Substitutions in a minibinder against FlgN

The target is the flagellar protein FlgN from Pseudomonas.

Target sequence: MSQRDQLFGIIEQDVFDDVRDFGLLNEHMNRLYSLLLARDTVEINVVNECILPLLDAVRGRARRRSKVMGAFQLRGEPQAMDTLIGYFAPDRRTRIQTAWLNVVSSAERCLLLNERNGKVLATQSEIVQGLLDPHAGDLYAPGY

Starting binder sequence: MTILEKYENQNVRILAQIAIAAIQSGIITKEQMIERAKELLKKAGLYSDENMDAFIKAIDEDEE

Here is the predicted structure of the unmutated complex.
Amino acid sequence: MSQRDQLFGIIEQDVFDDVRDFGLLNEHMNRLYSLLLARDTVEINVVNECILPLLDAVRGRARRRSKVMGAFQLRGEPQAMDTLIGYFAPDRRTRIQTAWLNVVSSAERCLLLNERNGKVLATQSEIVQGLLDPHAGDLYAPGY
Amino acid sequence: MTILEKYENQNVRILAQIAIAAIQSGIITKEQMIERAKELLKKAGLYSDENMDAFIKAIDEDEE
């Protein structure tokens, strides 16, 4: 196996690992939303401890991919990943391209989920601050 | 550090890691992501100079 083929094997495996890990990340981000609404601080900590290793893993693969792109003089180029996939043998190209589009779509979804979770956190901070304010006594809800 | 400040810091760190993945995935440029991160943090009520500096520092670490 040539050194070039070894690099392509690494990138291909990394793309499939990113599909798995972005899928898990999306699942954890959705679970985090429910836990934030429920104010379940114990489970929020558990989910965050799952999220951070996934982010480290996808970051490490992205660094490796950037170094490979540098070796092909593609770093910083528009559509660099599309060009790199084009160097793969034709019989592998469709599978890798499909997986890469899944990675891109999943990363875009993670940005939206993170915004949603951030808004919940900010809202809960305002509610807690309001309850602790001496002038917020009229926020009391009678009876259940 | 309050429990809310702890989750605020974690949320900013998560945003930075997602942004790094998005930039390297080619869906957005670094400059576009910095501008988008300002809007995302403002919408989430987490915008501050400290949080933006932490975000920018985190995405810049991948270039070293």

All structures here are generated by a model, and all effects on binding are predicted from them rather than measured.

The first step applies I3T/N11T to helix 1 of the starting design, our initial template. I3 rests on target T41, while N11 grazes target N114, G118 and L121. With both in place, the binder is predicted to underperform the template. It cannot be placed reliably on FlgN, so contacts offer no explanation.

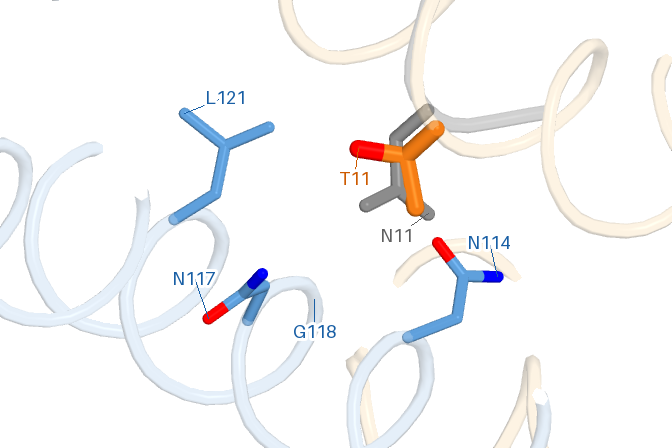
N11T near target N114, N117, G118 and L121, with the old side chain gray, the new one orange and target residues blue. Each close-up shows one of several predicted models, with close polar atoms joined by dashes; a bond that most other predictions lack is treated as absent in the text.

D62Y replaces a helix 3 aspartate that forms a salt bridge with target R59. The variant is a weaker predicted binder than the template. Its pose is uncertain, leaving the lost charge pair as only a possible cause.

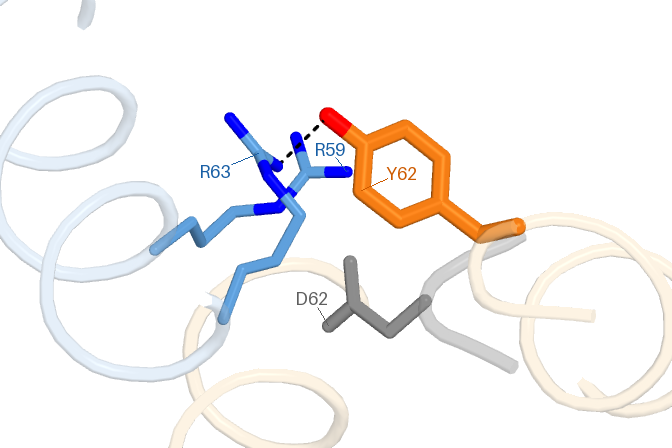
D62Y beside target R59 and R63.

I18R changes a helix 1 residue lying against target C110 and L111. The computed verdict is destabilizing for binding. No dependable pose emerges, but a long, charged side chain plausibly suits this nonpolar patch poorly.

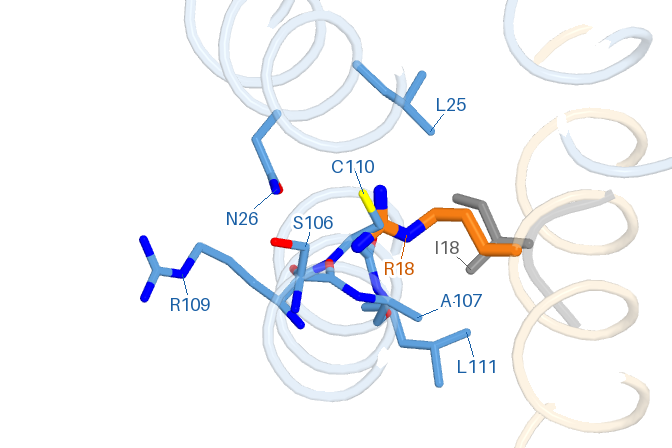
I18R, laid onto the earlier pose, near target A107, C110 and L111.

N11Q lengthens the asparagine that grazes target N114, G118 and L121. With it in place, the binder is predicted to far outbind the template. Q11 touches target L36 and L121 and hydrogen-bonds to N48. The pose shifts, and the backbone of binder L15 gains a hydrogen bond to target N114. The extra reach probably favors this new seating. This variant becomes the template.

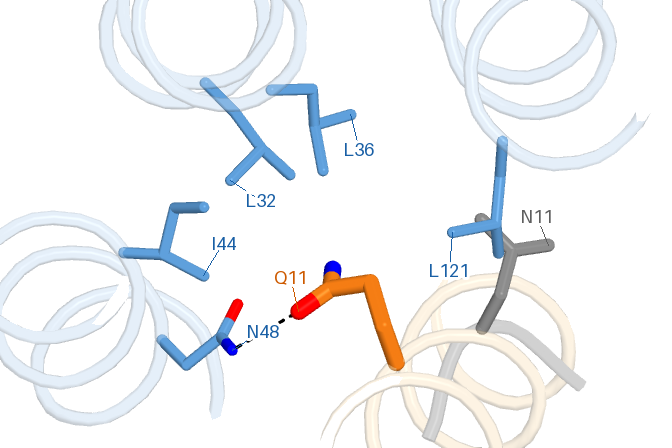
N11Q near target L36, N48 and L121, with the old binder laid onto the new pose.

Q10M/Q24Y changes two helix 1 glutamines. In the template, Q10 has no stable contact and Q24 hydrogen-bonds to target R59. The variant is a much stronger predicted binder. M10 lies against target N48 and L52, and Y24 against A62, R63 and S66. The pose shifts again: binder L4 gains target Q124 and S125, while binder Q11 loses its bond to target N48. Added packing likely helps, though neither substitution can be credited alone. Both enter the template.

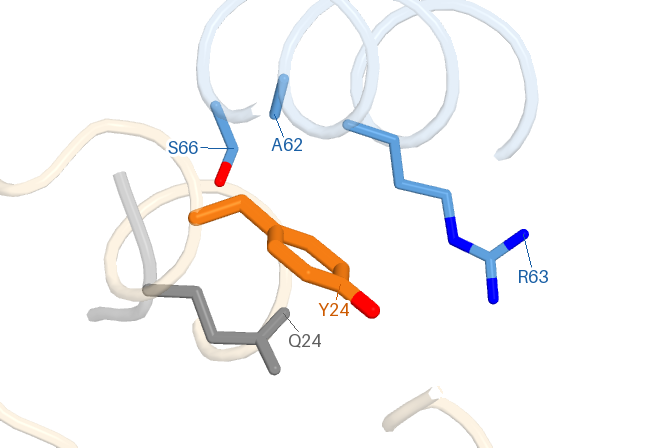
Q24Y near target A62, R63 and S66, with the old binder laid onto the new pose.

L4T/R36K alters helix 1, where L4 touches target Q124, S125 and V128, and helix 2, where R36 forms a salt bridge with target E108. The pair is computed to be strongly destabilizing for binding. T4 only brushes V128, and K36 finds no lasting partner. Lost packing, the lost salt bridge or both could be responsible.

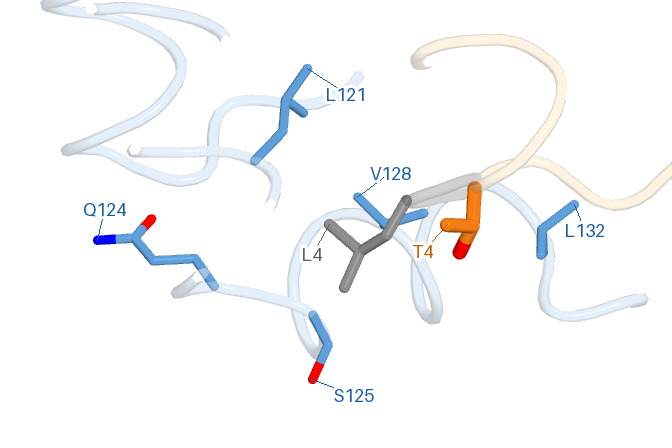
L4T beside target Q124, S125 and V128.

In N9S/K43E, N9 of helix 1 has no regular partner, while K43 of helix 2 leans on target E115. With these substitutions, the binder is expected to fall far short of the template. S9 remains unengaged, and E43 puts a negative charge beside that of E115. Repulsion is the likely cause, although K43E is not tested alone.

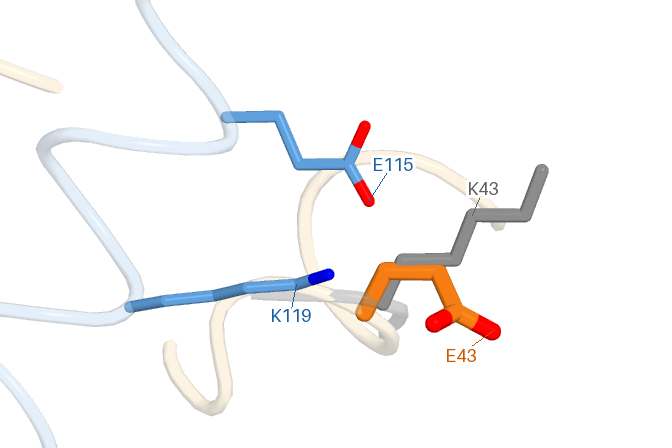
K43E near target E115 and K119.

Next comes Y7E/L40R. Y7, on helix 1, touches target T41, I44, N45 and L121, hydrogen-bonding to N45 and the T41 backbone. L40, on helix 2, meets target L111 and E115. The variant is a much weaker predicted binder than the template. E7 instead touches target L36 and L121 and bonds to N48, while R40 keeps only L111. The new contacts apparently cannot replace the old, but the cost cannot be assigned to one position.

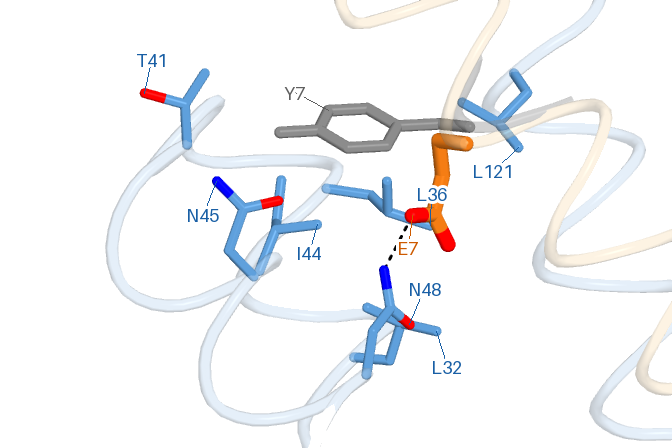
Y7E among target L36, T41, I44, N45, N48 and L121.

Q11N restores the original helix 1 asparagine. By now Q11 rests on target L121 and bonds through its own backbone to target N114. The computed verdict is stabilizing for binding. N11 keeps that bond and adds hydrogen bonds to both the backbone and side chain of N114. The shorter amide seems to suit the pose adopted after Q10M/Q24Y, which shows why a position is worth revisiting once its surroundings change. This variant becomes the template.

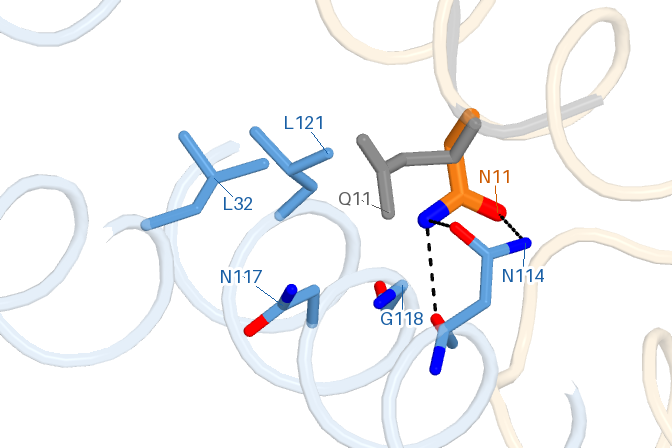
Q11N near target N114, N117, G118 and L121.

M33Q replaces a helix 2 methionine that sits against target L111. With it in place, the binder is predicted to underperform the template by a wide margin. The model finds no trustworthy pose. A polar amide may be a poor partner for leucine, or may disturb the binder's own packing.

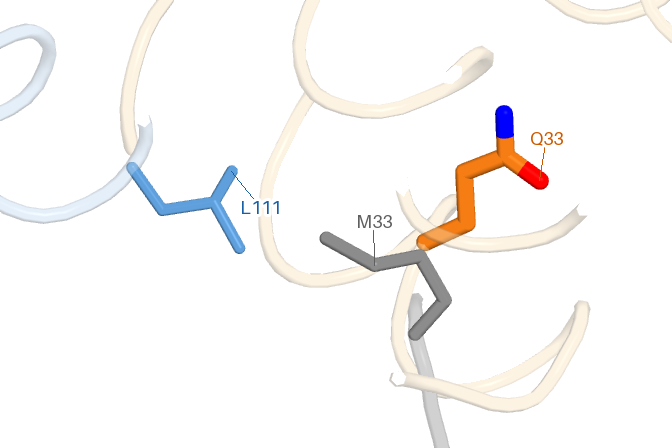
M33Q beside target L111.

Y24R exchanges the helix 1 ring that covers target A62, R63 and S66. The variant is about equal to the template in predicted binding and is not kept. R24 retains A62 but sits near the like charge of R63. The contacts do not explain this tolerance.

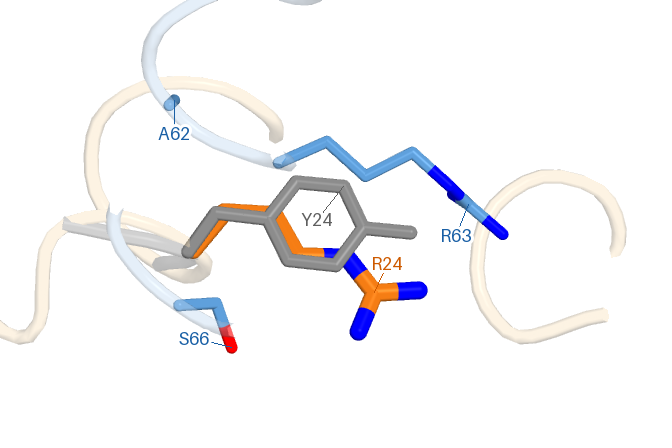
Y24R near target A62, R63 and S66.

I18V trims one carbon from the helix 1 side chain touching target C110 and L111. The change is computed to be strongly destabilizing for binding. V18 reaches only L111, and contacts gained elsewhere do not compensate. Together with I18R, this suggests that the site needs both nonpolar character and sufficient size.

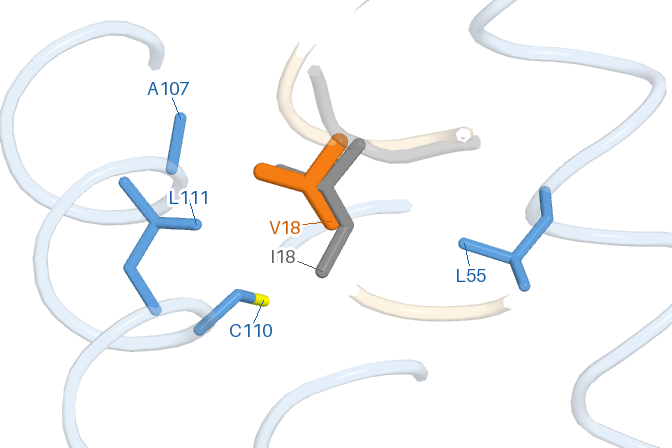
I18V among target L55, A107, C110 and L111.

D62W replaces the helix 3 aspartate, which now forms salt bridges with target R59 and R63. With it in place, the binder is predicted to roughly match the template, which stays unchanged. W62 lies against both arginines, and its backbone hydrogen-bonds to R63, perhaps offsetting the lost charge pairs. D62Y comes from a different template and pose, so the two rings cannot be compared directly.

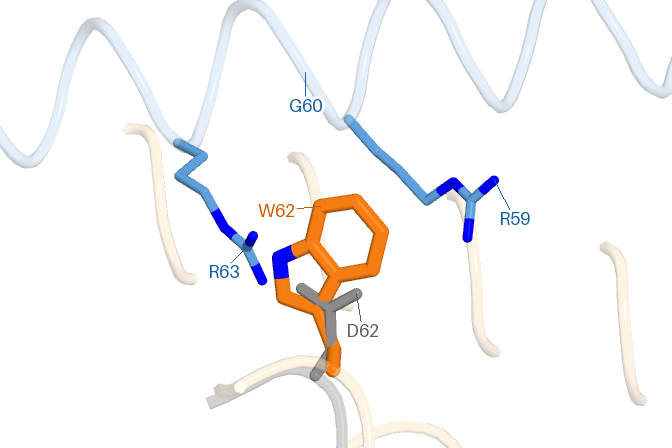
D62W beside target R59, G60 and R63.

L46W enlarges a loop residue resting on target G118 and A122. The variant is a far weaker predicted binder than the template. W46 touches the same residues, while binder A44 loses contact with target E115. The bulky ring may hold this part of the binder away from the target helix.

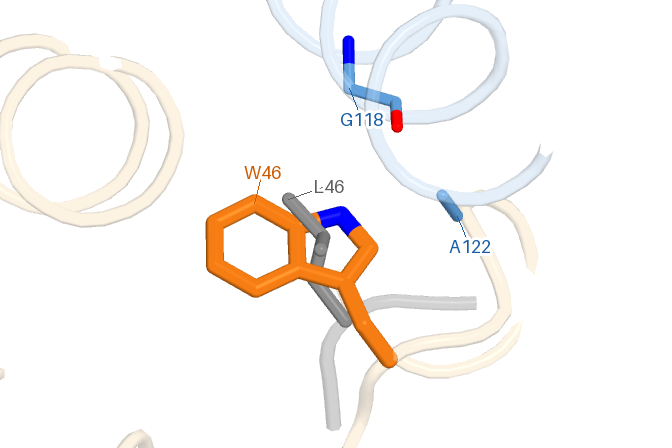
L46W against target G118 and A122.

L4R changes the helix 1 leucine that meets target Q124, S125 and V128. The computed verdict is about neutral for binding, and the template stands. R4 touches only S125, so full leucine packing seems dispensable. This hints that R36K matters in the earlier L4T/R36K pair, though threonine and arginine need not behave alike.

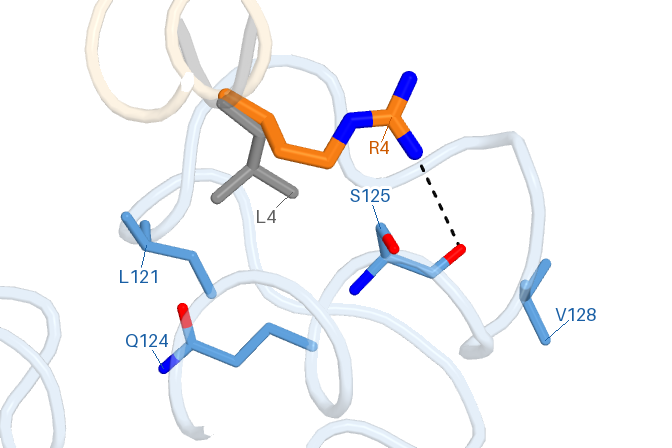
L4R near target Q124, S125 and V128.

N11S shortens the helix 1 residue that hydrogen-bonds to target N114. With it in place, the binder is expected to fall well below the template. S11 keeps only the bond made by its own backbone, probably because a short hydroxyl cannot reproduce the amide's bonds.

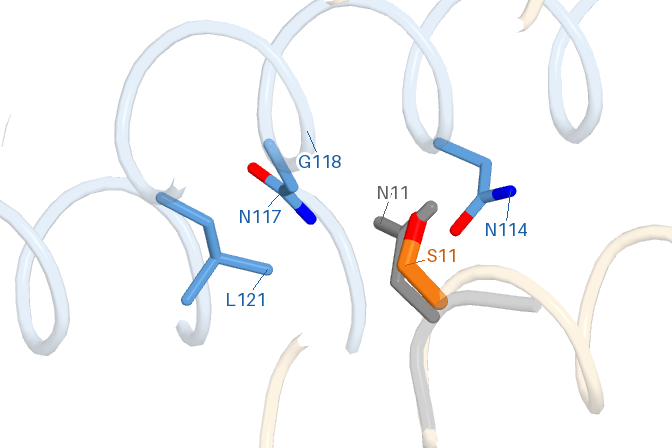
N11S near target N114, N117, G118 and L121.

The best design overall carries Q10M/Q24Y, with position 11 back to asparagine. Its interface is modelled with confidence, and it is predicted to bind far better than the starting design.

Final binder sequence: MTILEKYENMNVRILAQIAIAAIYSGIITKEQMIERAKELLKKAGLYSDENMDAFIKAIDEDEE

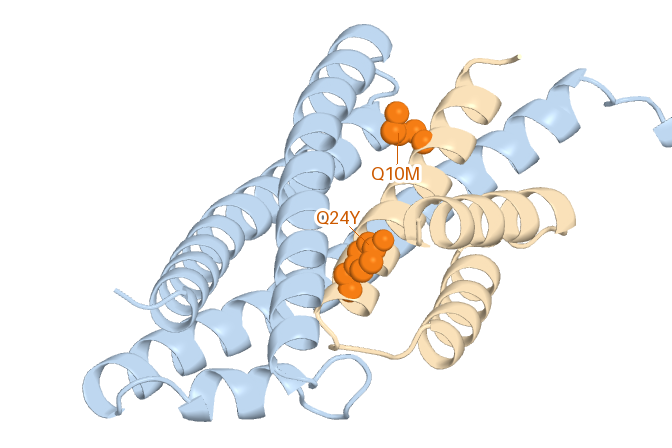
The whole final complex, with the target pale blue, the binder pale orange and the Q10M/Q24Y side chains as orange spheres.

The predictions favor a binder whose first helix carries much of the interface. Position 18 needs a nonpolar side chain large enough to reach target C110 and L111. Position 11 does best with an amide, and in the final pose that means asparagine bonded to target N114. Methionine at 10 and tyrosine at 24 are favored as a pair, adding packing around target L52 and A62. Beyond helix 1, the predictions favor methionine at 33 against target L111, and leucine at 46 against target G118 and A122.

Paired substitutions give less certain support for keeping binder Y7 and L40, along with R36 and K43 opposite target E108 and E115. Positions 4 and 24 each tolerate arginine, and 62 tolerates tryptophan, without predicted gain. The changes to avoid are charge or reduced size at 18, serine at 11, a polar amide at 33, a bulky ring at 46 and, probably, an acid facing target E115.